# Antibody variants against a TusA family sulfurtransferase

Our target is a sulfurtransferase TusA family protein: MGEIRVDVRGETCPVPLVEMRKAVKKASPGDIIEIVGTHPASKKEIPMAAHALAIKIISDEQIGDEWKIILQR

Our starting antibody Fv, numbered sequentially along each chain, is: VH: QVQLQQSGPRLVRPSQTLSLTCAISGDSVGALGAAWSWIRQSPSRGLEWLGRTLIGSIVFNDYAVSVKSRITVNPDTSRNQFTLQLNSVTPEDTALYYCARHVPTSSNLVMAYWGQGTLVTVSS VL: QSALTQPASVSGSPGQSITISCTGTSSDIGGYDSVSWYQQHPDKAPKVLLYDVSKRPSGVSSRFSGSKSGNTASLTISGLQAEDQADYHCSSSTDSIEWVFGGGTKLTVL

Here is the predicted structure of the unmutated complex.
């Protein structure tokens, strides 16, 4: 089981979504994908994409101006 | 209420490209978070998911491995429709083709809205 | 060859209960709680009967129930009625980020 970190803090749409998709394609089944960012629209968009791809959302947190989403492939 | 209306030719020659259209009413094909699929059905293979277009700030397409080299699914917001193109068809591509809209559940998707189906025959 | 294995046919009498199985692998049914069941009457598009293994959409009778154990999902129909005569299809997401279906089961109500 591997872990992939994606840092898209300071990025706006569509960059966080593009990087999430790249990480999903790179990951093996069971890998953890940790995505950190700041753009509010992307915090809504990434969970919608995860559902559409049947990717499990482990956690979805807002910490100050940052958010962190943990996915499992 | 979302409705999916299919159109396209019912007879295609081997080696040609099969093109089908699914027109959407009651919603926008470009609605953020929407996912749209093509599925086909034949007596020998049953139901077979072919591909999906996922609408976000960019569009993602995913395709079944069995057709990945020959398939394209495209949303068209100007006509409020999405299309299937399947290249280099053979008689094995003869099937009843459906379009469908996925609806999110708490952790997944389900194909809740289906078009009426289009029977496509691939024959010389 | 469908990715998920279902019996080709099942029969039962009005009022009885029947179960339709759908068997896959750890890469689909065993690994995901995404099993859906679709009912298909002749010349009609499939209709969602169950999703997320066991959940029913609004308007679907509680006579329909679903479960899974290991790599096998099950649809149970209690109190069979004539209108239940149809084809039934199971589906699951997979490790390949695809959806796969079973071969379908024709239910005959005698």

Every structure and binding effect we discuss is computed rather than measured.

## 1. Heavy S106->R/N108->G

We begin in CDR-H3, where heavy S106 makes a backbone hydrogen bond to target H51, and heavy N108 grazes target H51 and A54. Relative to the baseline, our starting design, the pair is predicted to make a roughly equivalent binder. The hydrogen bond goes and both new residues only brush the target, so that bond may contribute little here. We keep the baseline.

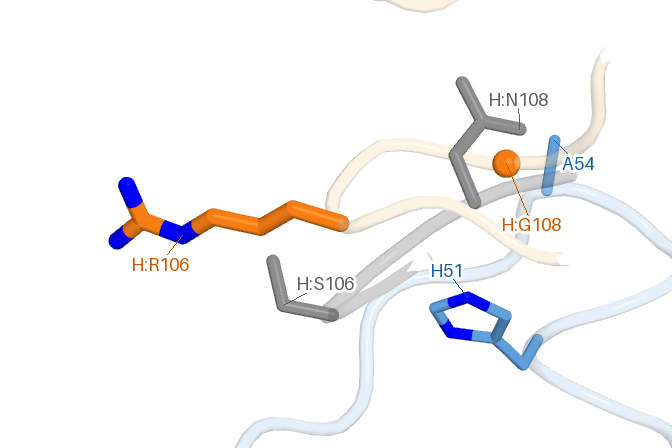
Heavy S106->R/N108->G near target H51 and A54, with old side chains gray, new ones orange and target residues blue. Here and below, any dashes link polar atoms that lie close in one sampled model; a bond that most other predictions lack is treated as absent in the text.

## 2. Heavy S57->M

In CDR-H2, heavy S57 rests against target C13 and P14 and hydrogen bonds to target E45 through both backbone and side chain. With methionine here, predicted affinity falls far below the baseline. No reliable pose emerges, but methionine lacks serine's hydroxyl and may be too long for this spot.

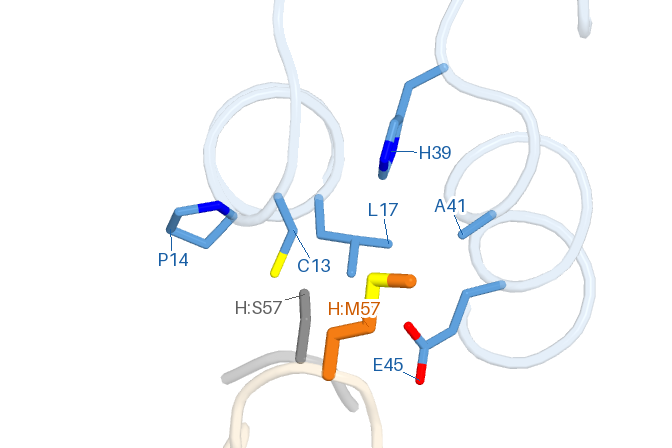
Heavy S57->M among target C13, P14, L17 and E45.

## 3. Heavy N108->D/light I97->M

Heavy N108 skims target H51 and A54, while light I97, in CDR-L3, leans on target L53 and R73. Predicted affinity for this pair is compromised. The model cannot place the variant with confidence, so we cannot tell whether the new charge or the loss of branched packing is responsible.

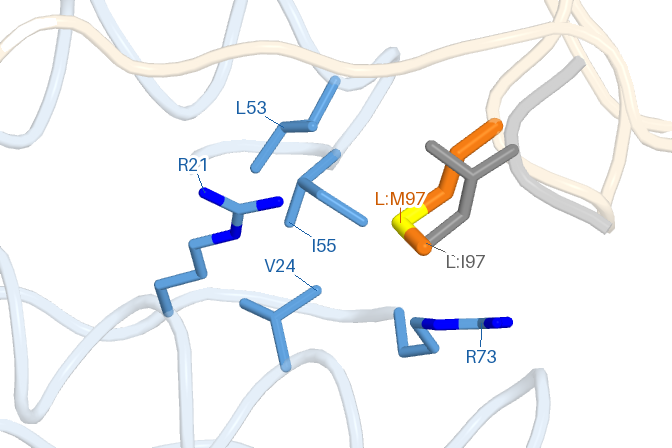
Light I97->M near target V24, L53, I55 and R73.

## 4. Heavy G56->L

Heavy G56, in CDR-H2, has no side chain and scarcely reaches target L17 and E45. Relative to the baseline, leucine is predicted to make a far better binder. It settles against target L17, M48 and A49, probably filling a hydrophobic space on the helices that glycine leaves empty.

Other contacts shift too: heavy I58 reaches target L17 and heavy N61 gains a backbone hydrogen bond to target R21, while heavy L54 and S57 lose some packing. This becomes our baseline.

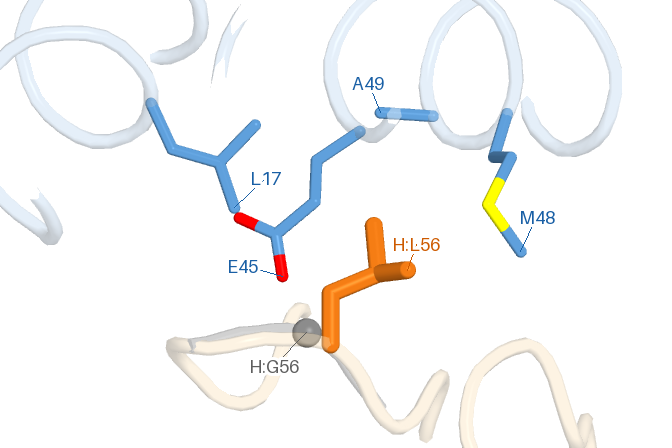
Heavy G56->L beside target L17, E45, M48 and A49.

## 5. Heavy L56->R

Now arginine replaces that leucine, which touches target L17, M48 and A49. With this substitution, computed affinity drops sharply from the baseline. We have no dependable pose, though burying a long, charged side chain among nonpolar ones is likely to be costly.

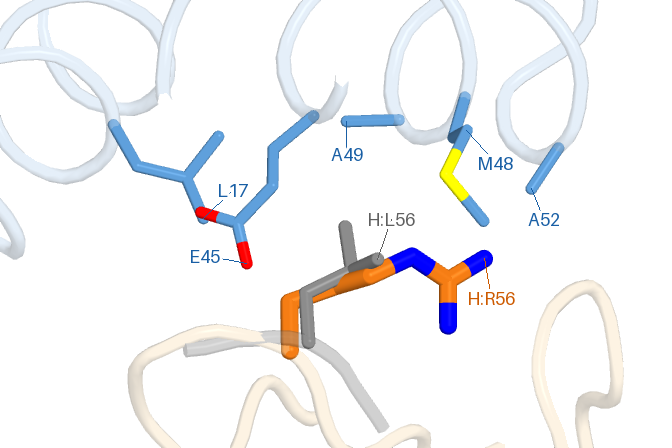
Heavy L56->R, laid onto the earlier design's pose, near target L17, E45, M48 and A49.

## 6. Heavy L56->H

The same leucine, on the same three target residues, becomes histidine. Predicted affinity is severely compromised. Again the pose is uncertain; a rigid, polar ring presumably suits this patch poorly. Leucine stays.

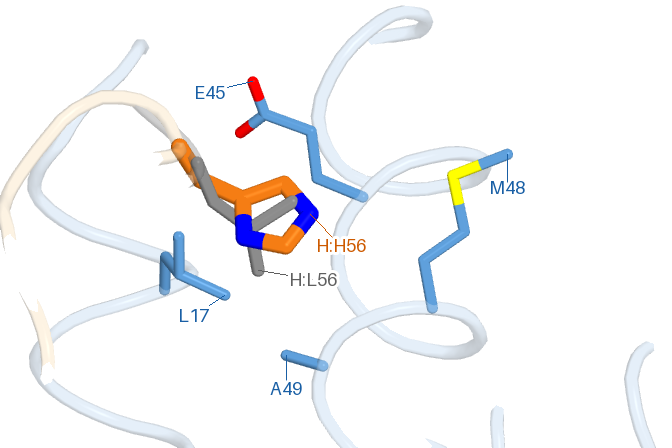
Heavy L56->H with target L17, E45, M48 and A49.

## 7. Heavy P104->G/light Y32->F

Heavy P104, in CDR-H3, lightly touches target H51, and light Y32, in CDR-L1, lies against target A54. Relative to the baseline, we get a poorer predicted binder. Phenylalanine keeps its contact and glycine has no lasting one, while heavy R52 gains a hydrogen bond to the backbone of target A52. Losing proline may loosen the loop, but we cannot separate the two substitutions.

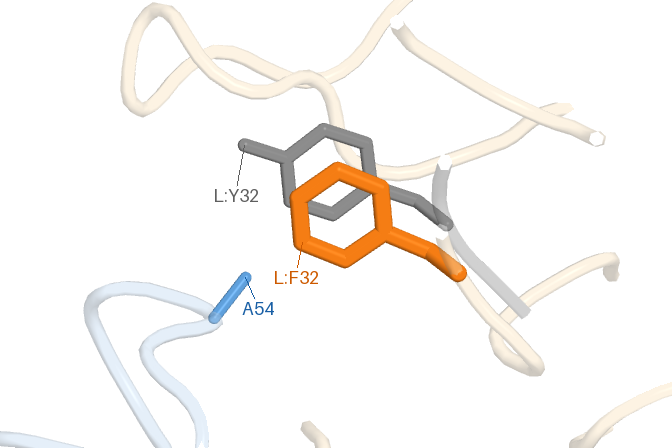
Light Y32->F next to target A54.

## 8. Heavy N108->S

In the current baseline, heavy N108 hydrogen bonds to the backbone of target H51 and A52 and sits against target A54. With serine here, modelled affinity about matches the baseline. Only the bond to target A52 disappears, so a smaller polar residue seems able to do much the same job. We retain asparagine.

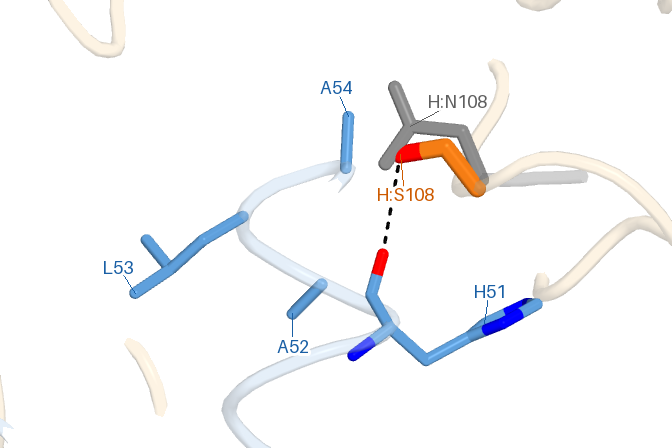
Heavy N108->S alongside target H51, A52, L53 and A54.

## 9. Light W99->I

Light W99, in CDR-L3, just reaches target A52. Predicted affinity with isoleucine is essentially unaltered. The new residue has no stable target contact, heavy I58 loses packing and heavy N61 loses its hydrogen bond, while heavy R52 gains one to the backbone of target A52. These shifts may offset each other, and the baseline stands.

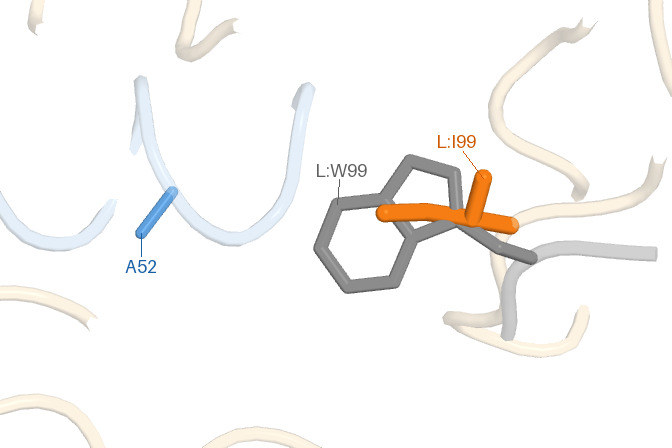
Light W99->I near target A52.

## 10. Heavy L109->T

Back in CDR-H3, heavy L109 presses on target A52. Relative to the baseline, threonine is predicted to make a better binder. It only grazes that alanine, while heavy L56 gains packing against target E45. Perhaps the smaller residue lets neighbouring loops settle, although the contacts do not clearly explain the gain. We carry it forward.

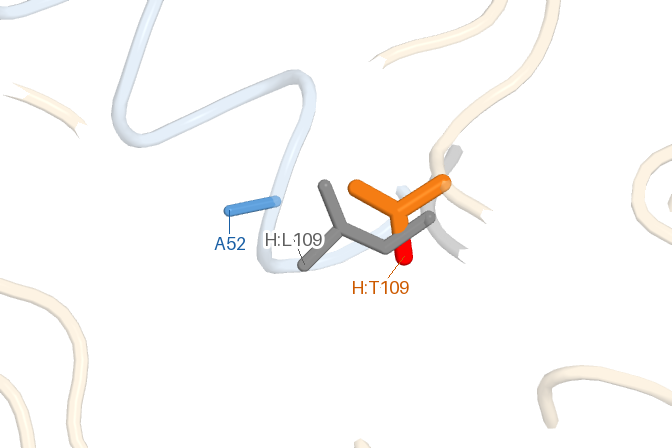
Heavy L109->T beside target A52.

## 11. Heavy S106->M/N108->D

Both original residues hydrogen bond to target H51, and heavy N108 also contacts target A54. With this pair, predicted affinity decreases from the baseline. Both bonds vanish, methionine finds no steady partner, aspartate moves against target A52, and light Y32 leaves target A54. One possible contributor is that aspartate's side chain cannot donate a hydrogen bond to a backbone carbonyl.

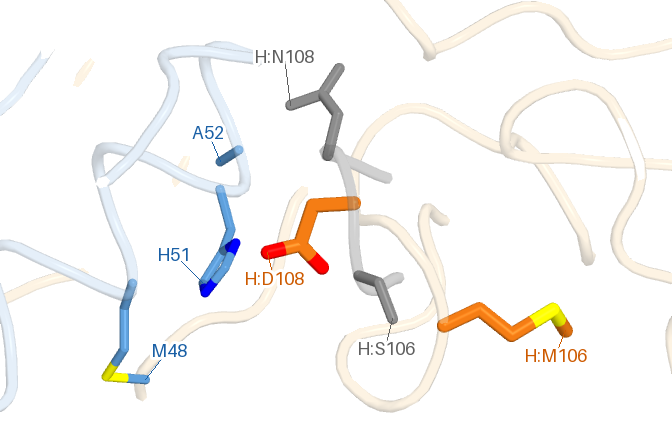
Heavy S106->M/N108->D near target M48, H51 and A52, with the old binder laid onto the new pose.

## 12. Heavy I58->E/light D95->E

Heavy I58, in CDR-H2, covers target P14, L17 and V18. Light D95, in CDR-L3, touches target P29 and makes a backbone hydrogen bond to target R73. Predicted affinity for the two glutamates is badly compromised.

Light E95 preserves its contacts, but heavy E58 keeps only target V18, and heavy N108 loses its bond to target H51. A charge on the nonpolar patch is the likelier culprit, though it is not tested alone.

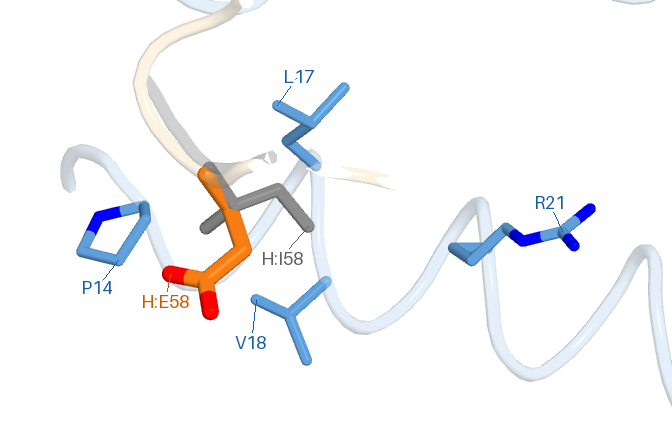
Heavy I58->E facing target P14, L17, V18 and R21.

## 13. Heavy L54->E/I58->L

Within CDR-H2, heavy L54 meets target A49 and A52, and heavy I58 meets target P14, L17 and V18. Relative to the baseline, this variant is expected to be a poorer binder. Glutamate makes only glancing contacts, leucine holds only target P14, and heavy F60 loses target M20, A49 and L53. Heavy P104 gains target H51, but that apparently cannot offset the thinner hydrophobic packing.

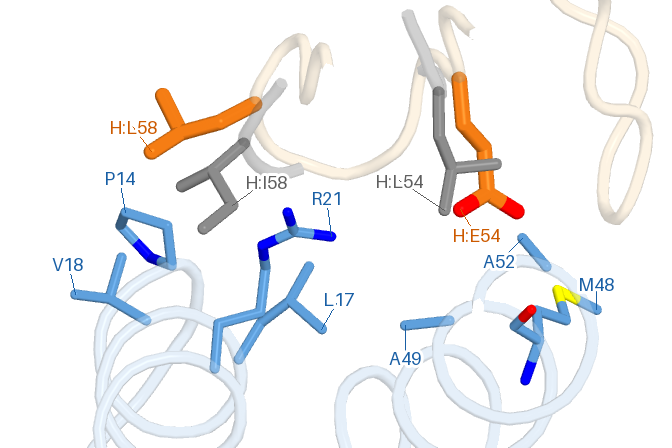
Heavy L54->E/I58->L with target P14, L17, V18, A49 and A52.

## 14. Heavy N108->Y/light S93->V

Heavy N108 bonds to the backbone of target H51 and rests on target A54, which light S93, in CDR-L3, also brushes. With both substitutions, computed affinity lands far below the baseline. Both new residues contact that alanine, but the hydrogen bond goes, and heavy I58 and F60 lose packing. Added bulk here may lever CDR-H2 away from the helices.

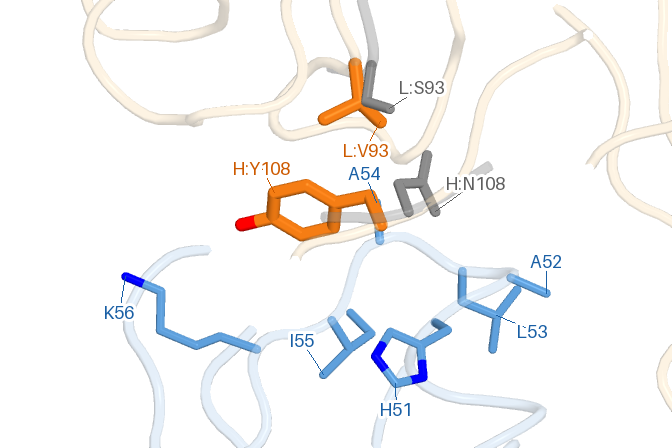
Heavy N108->Y/light S93->V around target H51 through K56.

## 15. Light Y32->M

Light Y32 lies against target A54. Predicted affinity with methionine is about unchanged. That contact becomes faint, and heavy S57 loses target C13, suggesting that neither contact is decisive. We keep tyrosine.

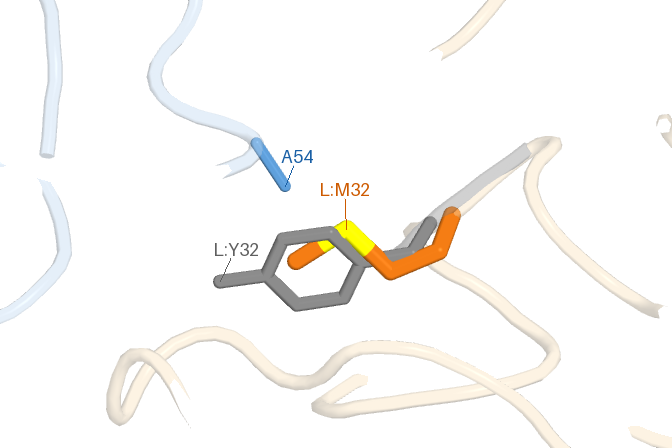
Light Y32->M beside target A54.

## 16. Heavy I58->Y/light D95->I

Recall that heavy I58 covers target P14, L17 and V18, while light D95 contacts target P29 and R73. Relative to the baseline, the pair is predicted to make a better binder.

Tyrosine spans target L17, V18 and R21, and light I95 keeps the same packing and backbone bond. Heavy S57 regains target P14, while heavy N108 loses its bond to target H51. An aromatic ring may suit this mix of aliphatic and arginine side chains, though the substitutions arrive together. Both enter the baseline.

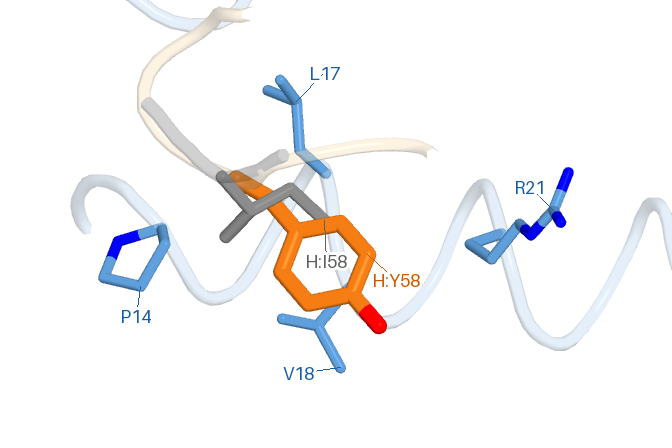
Heavy I58->Y against target P14, L17, V18 and R21.

## 17. Light I95->D/W99->Y

Light I95 contacts target P29 and R73, and light W99 now has no consistent target partner. With this pair, predicted affinity is roughly level with the baseline. Aspartate keeps the same contacts, tyrosine brushes target A52, and heavy N108 bonds to the backbone of target H51 and A52. Light position 95 seems tolerant, perhaps because its hydrogen bond uses the backbone. We adopt neither substitution.

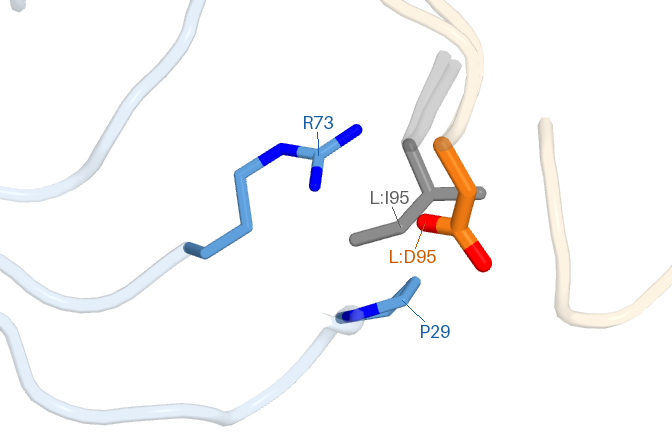
Light I95->D next to target P29 and R73.

## 18. Heavy Y58->I/light W99->Y

Heavy Y58 lies across target L17, V18 and R21, while light W99 has no steady contact. Predicted affinity for this variant is compromised. Isoleucine trades target R21 for P14, light Y99 hydrogen bonds to the backbone of target A52, and heavy N108 loses target A54. Since the previous variant accommodates light W99->Y, losing the heavy-chain tyrosine is the more likely cause.

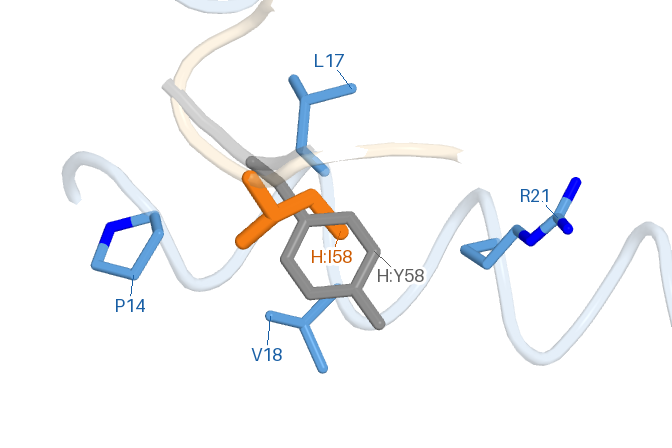
Heavy Y58->I with target P14, L17, V18 and R21.

## What this target wants from a binder

The best design is variant 16, carrying heavy G56->L/I58->Y/L109->T and light D95->I. It is predicted to bind far better than the start, with a confidently modelled interface, and its sequence is: VH: QVQLQQSGPRLVRPSQTLSLTCAISGDSVGALGAAWSWIRQSPSRGLEWLGRTLILSYVFNDYAVSVKSRITVNPDTSRNQFTLQLNSVTPEDTALYYCARHVPTSSNTVMAYWGQGTLVTVSS VL: QSALTQPASVSGSPGQSITISCTGTSSDIGGYDSVSWYQQHPDKAPKVLLYDVSKRPSGVSSRFSGSKSGNTASLTISGLQAEDQADYHCSSSTISIEWVFGGGTKLTVL

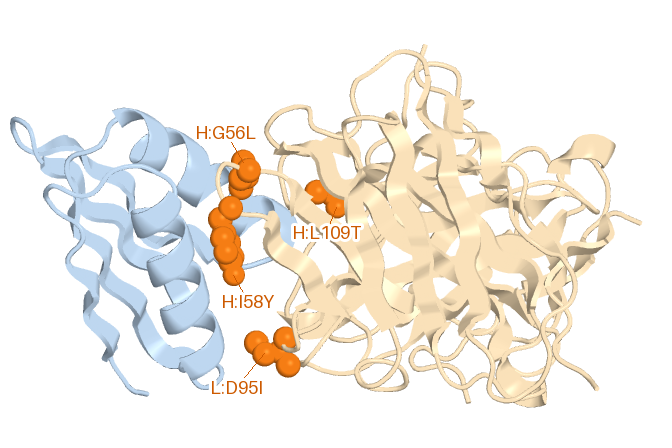
The whole final complex, with the target pale blue, the binder pale orange and side chains that differ from the start as orange spheres.

The predictions favor an interface led by CDR-H2 on the target's helices. Heavy position 56 prefers a nonpolar leucine against target L17, M48 and A49. Heavy 57 suits a small serine that hydrogen bonds to target E45, and heavy 58 appears to prefer tyrosine reaching target R21. Around them, heavy L54 and F60 supply hydrophobic packing, while target R21 takes a backbone hydrogen bond from heavy N61 and a salt bridge from heavy D62.

Near target H51 to A54, the predictions favor modest side chains: threonine over leucine at heavy 109, and asparagine or serine at heavy 108. Light I97 provides packing against target L53 and R73, whereas light positions 32, 95 and 99 seem more forgiving.

They argue against glycine, arginine or histidine at heavy 56, and methionine at heavy 57. With less certainty, because the evidence comes from paired substitutions, they also discourage acidic residues at heavy 54, 58 and 108, glycine at heavy 104, and extra bulk around target A54.